Interviewer: The target is a YgiT-type zinc finger protein from Caldalkalibacillus thermarum, possibly one domain of it, and the binder is an antibody Fv with a heavy chain (HC) and a light chain (LC), each numbered sequentially.
Target sequence: MFELKANLFFGGSTAELIRQAVQAYKDRVKEEDCPHCGRKMKIDFFEEVIYTNVGDQRVEILVTNIPKHVCHPCERMVENLKLMVAIEEEVDRVIRACLKNREPFPKQIDFLDLIGMGKADLVPTQ
Starting binder: VH: QVQLVQSGAEVKKPGASVKVSCETSGYTFTNFGISWVRQAPGHGLEWMGWINPNTGGTNYAQKLQGRVTMTTDTSTSTAYMELRSLRSDDTAVYYCARTLGQRGHIRYWGQGTLVTVSS VL: DIQMTQSPSSVSASVGDRVTITCRASQGVLDRLAWFQHKPGKAPKLLIYAADSLESGVPSRFSGSGSGTDFTLTISSLQPEDFATYYCQQSLSSTQTFGQGTRLEIK

Folding the sequences together gives this model.
Amino acid sequence: MFELKANLFFGGSTAELIRQAVQAYKDRVKEEDCPHCGRKMKIDFFEEVIYTNVGDQRVEILVTNIPKHVCHPCERMVENLKLMVAIEEEVDRVIRACLKNREPFPKQIDFLDLIGMGKADLVPTQ
Amino acid sequence: QVQLVQSGAEVKKPGASVKVSCETSGYTFTNFGISWVRQAPGHGLEWMGWINPNTGGTNYAQKLQGRVTMTTDTSTSTAYMELRSLRSDDTAVYYCARTLGQRGHIRYWGQGTLVTVSS
Amino acid sequence: DIQMTQSPSSVSASVGDRVTITCRASQGVLDRLAWFQHKPGKAPKLLIYAADSLESGVPSRFSGSGSGTDFTLTISSLQPEDFATYYCQQSLSSTQTFGQGTRLEIK
């Protein structure tokens, strides 16, 4: 299937097939129950400061619009640690690209831009 | 089973450097980060910094900026912490610990490495 | 950085006593708080994560509570092996910080 689609649609480029498939993928954030009270949690969007070092300099990047499950009555958040690691690694990747291209580091990065989606795509409205 | 084994105790003079190793086993080294935490005699635990072995990305405690370097060698599944320009108040037990990310729970710890800095 | 302040600095108690240790954050950390036990010559041991979740293998006499800025570790019936120093730690920010510790001494 993979090689057939690559040859049919992308001139044999498997890299382009993968890039296009990832850009086309959209889904909603999975509903989760609060582990404390059992109610359905809401999705709020958070900002996180990600620190990374370039030489002896500490670089701070604000990552905006990170979706997280929150139980407001309990004041609890379900941390998606694997997602946060992926975000940290993407920030590292962006910094390396800026260094390679001799470009200034961004002060902030919008998570929704990184995945090519809007808030309505992740959390359906009523 | 996850195991972190650190290098042996060190005695150093002020102004020297120390490099502590942390050899890991029982898991995929690049899937988790390594935190470094120290405890001076009569003091509490102090977070020193963190490194992602997959990217080489680091985050250091602000008071240690410019004096600490954290590295990894993926071929030996080993993390390193180097502290330079040592002072007597750097005398401490140094721990490595595995964390999933910078915010992950610190569940698995090395046995500790005593570094003594004396004139 | 988020400052973590523990209280009391030390406590002496008898086997069977109920012991309560508090931790205050300089700003809200939601439930991003852990408790550690540390004995001389050993690595720290995770007791409680996410403010009130008991780590696997930790006795049920240990419990945590609180959210936001004010947190509590409770040992419901103190045992001889519980003498140690206890630390809270916040992990909301990527610059993690520990409390200064509370030394628990058994009478």
The structures here are computed, and every gain or loss in binding is likewise a prediction, not a measurement. The first variant combines HC Thr55Arg, LC Leu30Phe and LC Asp31Gly. Would that be a step backward for this binder?

Designer: At the start, HC Thr55 packs against target Glu89 and Asp92 and hydrogen-bonds to Asp92. LC Leu30 packs on target Met77, and LC Asp31 forms a salt bridge with target Arg76. The prediction is a step forward, so all three mutations are carried into the best design so far. Arg55 now has a salt bridge with Asp92, and Phe30 spreads over Phe46, Val70, Arg76 and Met77. Gly31 gives up its salt bridge. The added charge pairing and aromatic surface probably outweigh that loss, but the three changes can't be credited separately.

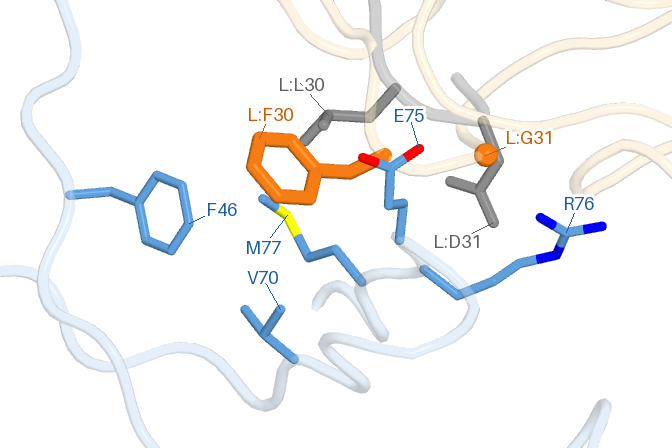
Close-up of LC Leu30Phe and LC Asp31Gly, with the old side chains gray, the new ones orange and target residues Phe46, Val70, Glu75, Arg76 and Met77 blue. These views use one predicted model apiece and draw its polar contacts as dashes; the discussion ignores those that don't recur across predictions.

Interviewer: Next, HC Leu100Ala, HC Gly101Tyr and LC Arg32Tyr together. Leu100 packs on target Leu81, Gly101 scarcely meets Val85, and LC Arg32 lies against Glu79. Any binding benefit expected?

Designer: None. The combination is predicted to be a serious liability, and the best design so far stays as it is. The model finds no reliable placement for this variant, so there are no new contacts to read. Alanine offers Leu81 less greasy surface than leucine, which may contribute, but the trio can't be untangled.

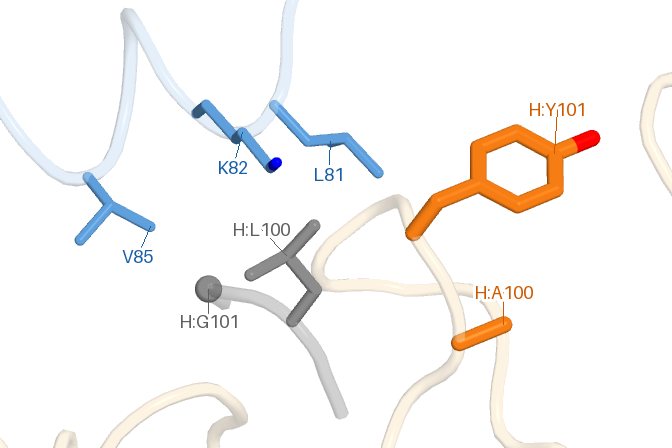
Close-up of HC Gly101Tyr and HC Leu100Ala, laid onto the earlier design's pose, with target residues Leu81, Lys82 and Val85.

Interviewer: Now HC Asn52Val, LC Phe30Val and LC Asp52Thr. Relative to the best design so far, is this variant a tighter or a looser binder?

Designer: HC Asn52 hydrogen-bonds to target Glu89, and Phe30 covers the patch around Met77. LC Asp52 hydrogen-bonds to His36 and has a salt bridge with Arg76. The variant is predicted to be much looser and is set aside. Its pose is too uncertain to interpret. Each mutation removes polarity, charge or aromatic surface that the interface uses, so the loss is plausible, though its source isn't isolated.

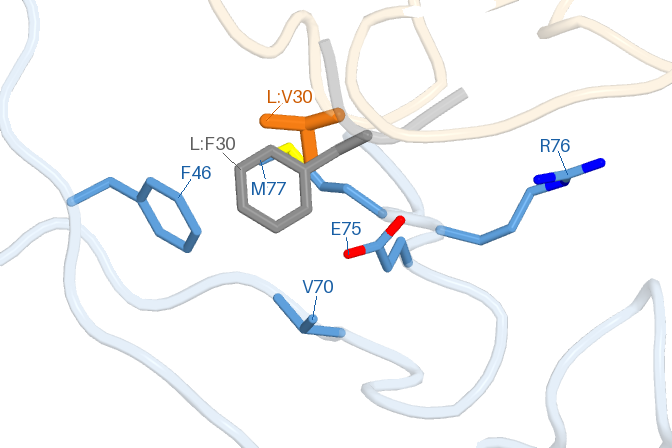
Close-up of LC Phe30Val, laid onto the earlier design's pose, with target residues Phe46, Val70, Glu75, Arg76 and Met77.

Interviewer: Does combining HC Arg55Phe, LC Arg32Lys and LC Ser94Lys favour binding or disfavour it? Arg55 holds Asp92 by a salt bridge, Arg32 packs on Glu79, and Ser94 makes only slight contact with Val49 and Tyr51.

Designer: It disfavours binding, by the prediction, and isn't kept. Phe55 still packs on Glu88, Glu89 and Asp92, but it has no charge to offer them. LC Lys32 gains a salt bridge with Glu79, and Lys94 gains one with Glu48. Losing the charge pairing at HC 55 may cost more than those gains return, but the mutations arrive together.

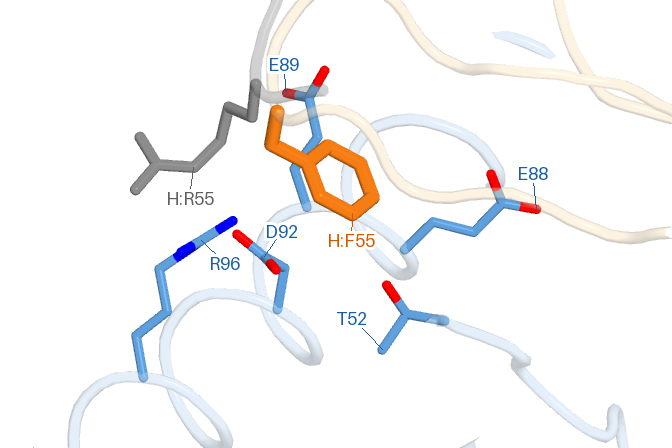
Close-up of HC Arg55Phe, with target residues Thr52, Glu88, Glu89, Asp92 and Arg96.

Interviewer: Take HC Leu100Trp by itself, with Leu100 resting on target Leu81. Is predicted binding lower or higher after it?

Designer: Much lower, so leucine stays. Trp100 still packs on Leu81 and even adds Lys82, while HC Thr58 loses a backbone hydrogen bond to target Asn53. Those contacts don't fully explain so large a drop. Tryptophan's bulk may simply be too much for this spot.

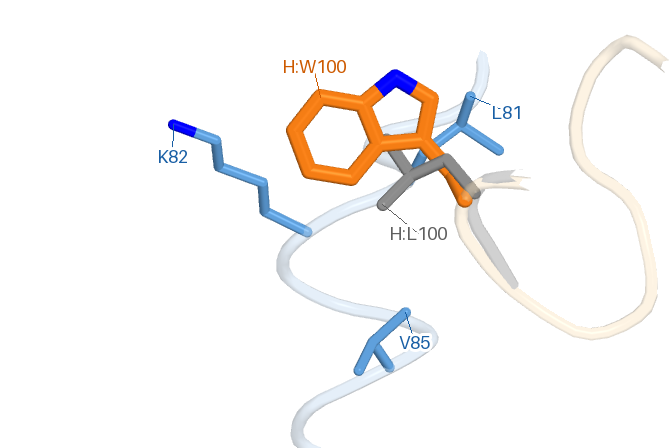
Close-up of HC Leu100Trp, with target residues Leu81, Lys82 and Val85.

Interviewer: Would LC Ser93Gly disrupt binding to the target? Ser93 has no steady contact with it.

Designer: No, predicted binding looks undisturbed, and with no gain the best design so far remains in place. Gly93 only grazes Glu48. Elsewhere, HC Gln102 picks up a hydrogen bond to Glu88, and LC Ser94 packs on Tyr51. A side chain that does little at the interface can probably be removed cheaply.

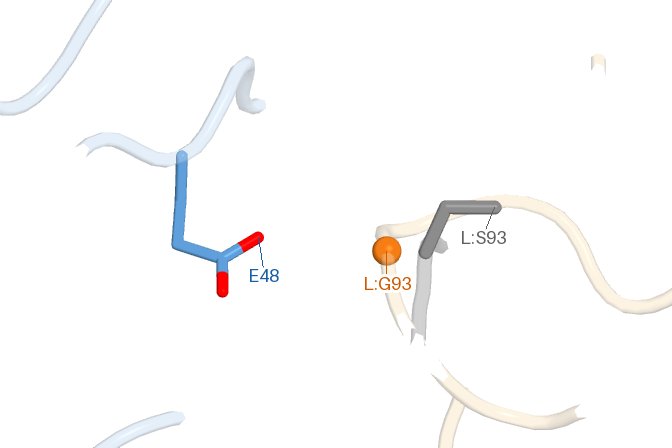
Close-up of LC Ser93Gly, with target residue Glu48.

Interviewer: And LC Arg32Ser alone, where Arg32 packs on target Glu79: a step backward?

Designer: Yes, binding is predicted to worsen, and arginine is retained. Ser32 leaves Glu79 and makes only a faint contact with Met77. Serine is short and uncharged, so it probably can't replace a long, positive side chain beside an acidic residue.

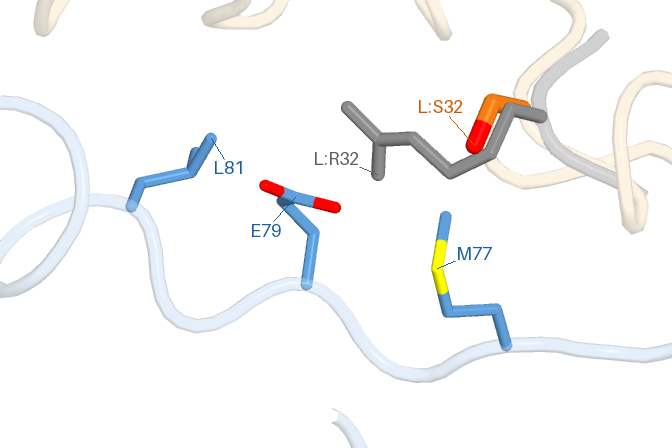
Close-up of LC Arg32Ser, with target residues Met77, Glu79 and Leu81.

Interviewer: Any binding benefit from HC Gly57Asn? Gly57 just brushes target Thr52.

Designer: Yes, a predicted benefit, and Asn57 joins the best design so far. It packs on Asp92, while neighbouring HC Arg55 now also packs on Arg93. As this is a single mutation, the gain belongs to it. The likely reason is that asparagine gives Asp92 a polar partner where glycine has no side chain.

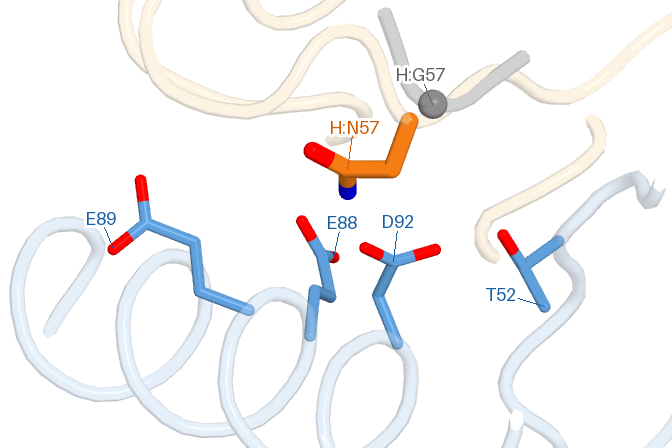
Close-up of HC Gly57Asn, with target residues Thr52, Glu88, Glu89 and Asp92.

Interviewer: What about HC Asn57Lys with HC Leu100Arg and LC Ser94Gln? Asn57 packs on Asp92, Leu100 on Leu81, and Ser94 is a marginal neighbour of Val49 and Tyr51. Tighter or looser?

Designer: Far looser, according to the prediction, so none is adopted. The variant has no dependable pose. Lysine near Asp92 looks reasonable on charge alone, whereas arginine is a poor match for greasy Leu81. That second swap is a plausible culprit, not a proven one.

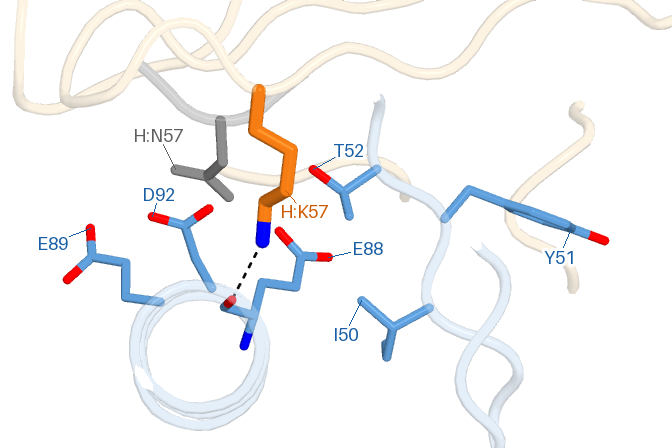
Close-up of HC Asn57Lys, with target residues Ile50, Tyr51, Thr52, Glu88, Glu89 and Asp92.

Interviewer: Does HC Asn52Gln, with HC Arg55Lys and LC Gly31His, favour binding?

Designer: Beforehand, Asn52 hydrogen-bonds to target Glu89, Arg55 pairs with Asp92, and Gly31 hardly meets Glu75 and Arg76. The trio strongly disfavours binding in the prediction, and the design reverts. Gln52 packs on Val85 instead, Lys55 keeps Glu89 but loses the Asp92 salt bridge, and His31 packs on Arg76. LC Phe30 and LC Asp52 each lose a hydrogen bond too. Fewer polar and charged links probably explain part of the fall.

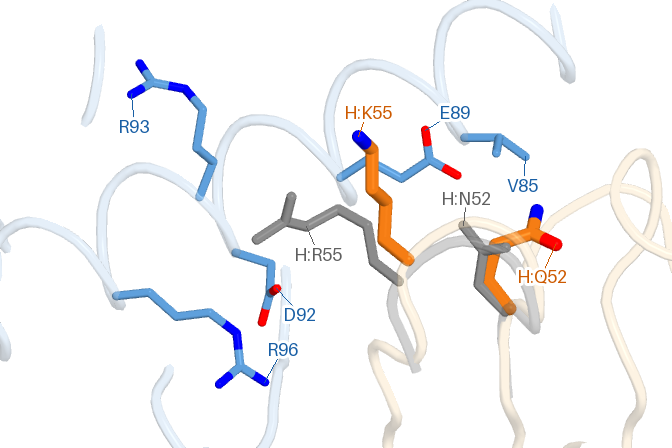
Close-up of HC Arg55Lys and HC Asn52Gln, with target residues Val85, Glu89, Asp92, Arg93 and Arg96.

Interviewer: Then HC Leu100Asp, HC Gly101Lys and LC Gly31Ala. Leu100 packs on target Leu81, and the two glycines make only slight contacts. Is predicted binding lower or higher?

Designer: Much lower, and the variant is dropped. No trustworthy pose emerges. A charged aspartate is a poor partner for Leu81, which may matter here, but the other two changes could contribute.

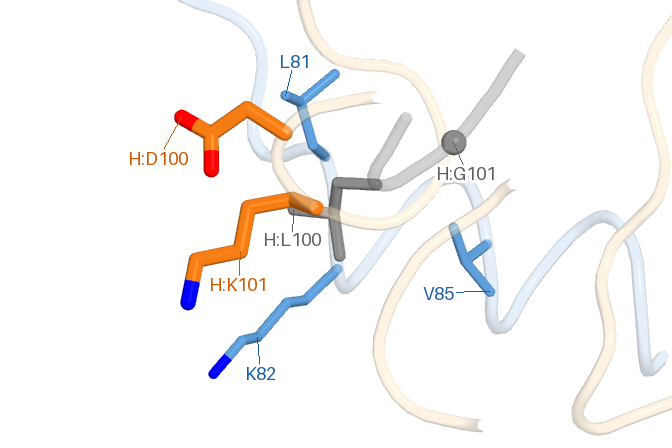
Close-up of HC Leu100Asp and HC Gly101Lys, laid onto the earlier design's pose, with target residues Leu81, Lys82 and Val85.

Interviewer: Would HC Asn52Thr, HC Leu100Tyr and LC Asp52Arg disrupt binding? The old residues engage target Glu89, Leu81, and the His36 and Arg76 pair, respectively.

Designer: Yes, severe disruption is predicted, and the earlier residues stay. The model can't place this variant with confidence. LC Asp52Arg swaps an attractive charge for a repulsive one near Arg76, a likely contributor among three.

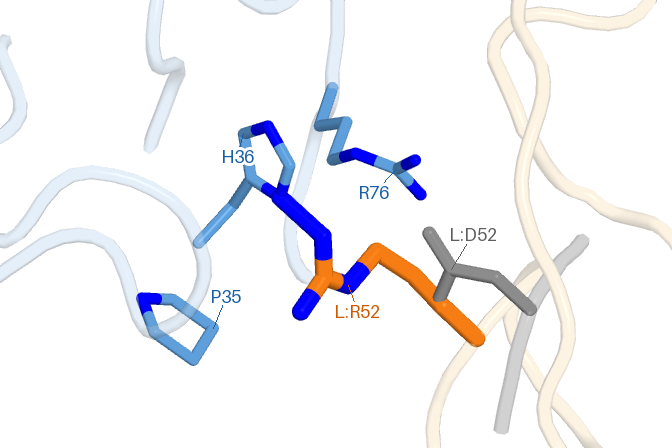
Close-up of LC Asp52Arg, with target residues Pro35, His36 and Arg76.

Interviewer: Would HC Thr58Ile, LC Ala50Leu and LC Asp52Ser be a step backward? Thr58 hydrogen-bonds to target Asn53, Ala50 is at the edge of Arg76, and Asp52 bonds to His36 and Arg76.

Designer: Yes, binding is predicted to worsen, and the trio is rejected. Ile58 keeps only a backbone link to Asn53, and Leu50 adds little. Ser52 still reaches His36 but loses the Arg76 salt bridge, perhaps the main cost. LC Arg32 gains a salt bridge with Glu79, evidently not enough to compensate.

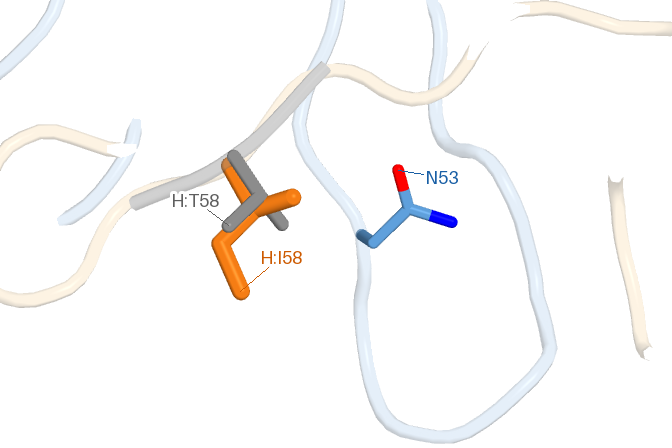
Close-up of HC Thr58Ile, with target residue Asn53.

Interviewer: Any benefit from LC Ser94Lys on its own, given that Ser94 has only light contact with Val49 and Tyr51?

Designer: None. It's a large predicted liability, and serine stays. With no clear pose, the contacts can't say why. The acidic residues nearby don't make lysine welcome here.

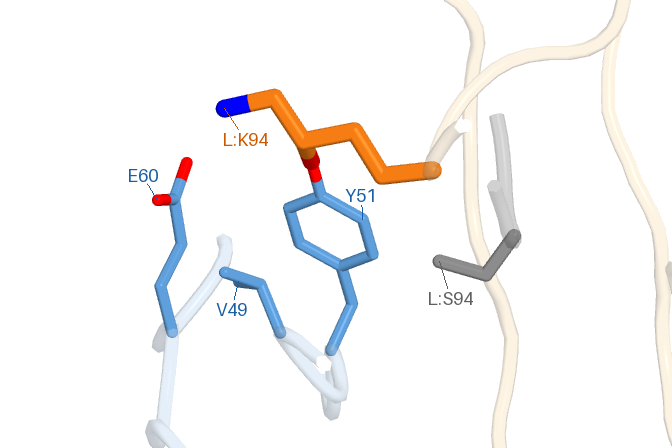
Close-up of LC Ser94Lys, with target residues Val49, Tyr51 and Glu60.

Interviewer: Now HC Asn54Phe, LC Phe30Glu and LC Arg32Gly. Asn54 hydrogen-bonds to target Glu89, Phe30 packs on Glu75, Arg76 and Met77, and Arg32 on Glu79. Tighter or looser?

Designer: Much looser, as predicted, so the variant goes no further. Its pose is unresolved. Glutamate gives Met77 a charge in place of an aromatic ring, and glycine leaves Glu79 without a partner. Either could hurt, and the result doesn't separate them.

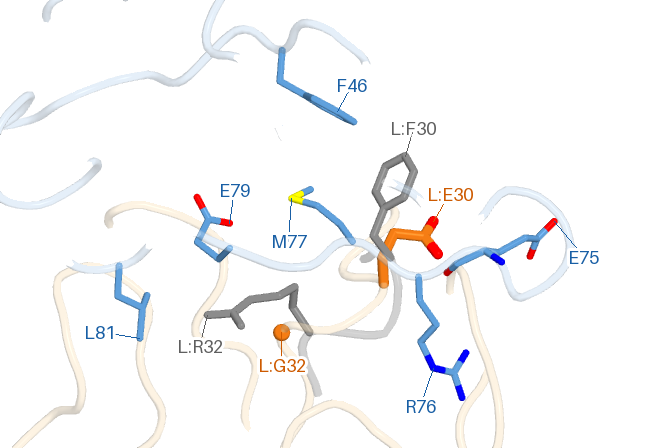
Close-up of LC Phe30Glu and LC Arg32Gly, laid onto the earlier design's pose, with target residues Phe46, Glu75, Arg76, Met77, Glu79 and Leu81.

Interviewer: Does HC Trp50Asn, with HC Asn59Leu and HC Arg103Ile, favour binding? Trp50 is barely in reach of target Glu88, Asn59 packs on Tyr51, and Arg103 has a salt bridge with Glu48.

Designer: It strongly disfavours binding, by the prediction, and is discarded. No firm pose is available. Isoleucine can't form Arg103's salt bridge, a probable part of the loss, but the blame is shared among three mutations.

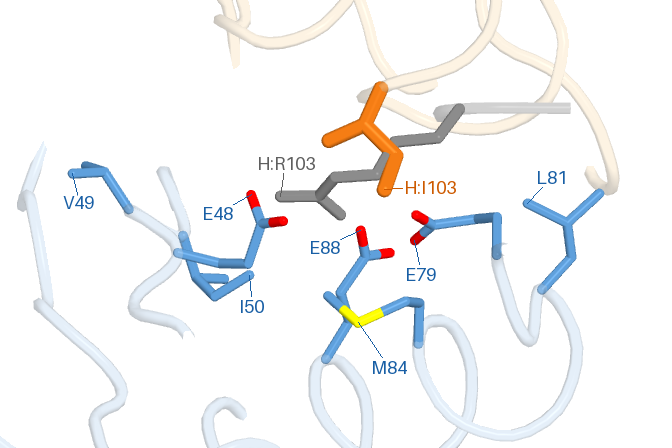
Close-up of HC Arg103Ile, with target residues Glu48, Val49, Ile50, Glu79, Leu81, Met84 and Glu88.

Interviewer: Which design stands as the overall best?

Designer: The one carrying HC Thr55Arg, HC Gly57Asn, LC Leu30Phe and LC Asp31Gly. It is predicted to bind far better than the start, though its modelled interface earns only moderate confidence and real binding is unknown.
Best design: VH: QVQLVQSGAEVKKPGASVKVSCETSGYTFTNFGISWVRQAPGHGLEWMGWINPNRGNTNYAQKLQGRVTMTTDTSTSTAYMELRSLRSDDTAVYYCARTLGQRGHIRYWGQGTLVTVSS VL: DIQMTQSPSSVSASVGDRVTITCRASQGVFGRLAWFQHKPGKAPKLLIYAADSLESGVPSRFSGSGSGTDFTLTISSLQPEDFATYYCQQSLSSTQTFGQGTRLEIK

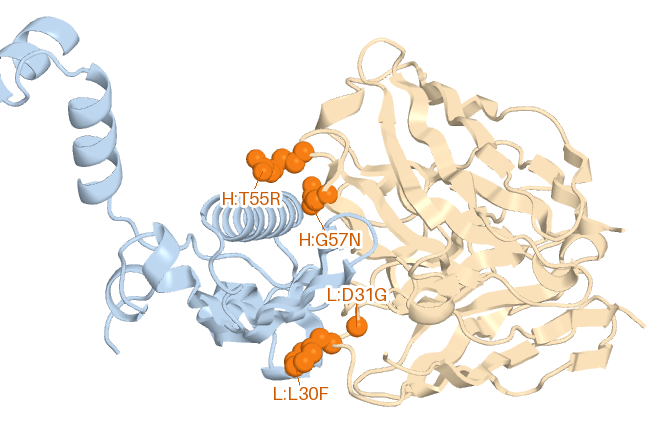
The whole final complex, with the target pale blue, the binder pale orange and the side chains that differ from the start shown as orange spheres.

Interviewer: So what does this target want from a binder?

Designer: The predictions favor a heavy chain that answers the acidic stretch at Glu88, Glu89 and Asp92. That means arginine at HC 55, asparagine at HC 57, and asparagines at HC 52 and 54 bonding to Glu89. Only the Asn57 gain is isolated. HC 100 wants leucine against Leu81: tryptophan fails alone, and Ala, Arg, Asp and Tyr all fail in combinations. Arg103 pairs with Glu48, though its replacement is tested only alongside others.

On the light chain, the predictions favor an aromatic at LC 30 over Met77, arginine at LC 32 beside Glu79, and aspartate at LC 52 for Arg76 and His36. Serine at LC 32 does worse by itself, while the evidence at 30 and 52 comes from combinations. LC 93 looks tolerant of glycine. Avoid lysine at LC 94, bulk at HC 100, and trading away matched charges. An acidic neighbour alone doesn't guarantee that a new positive charge helps.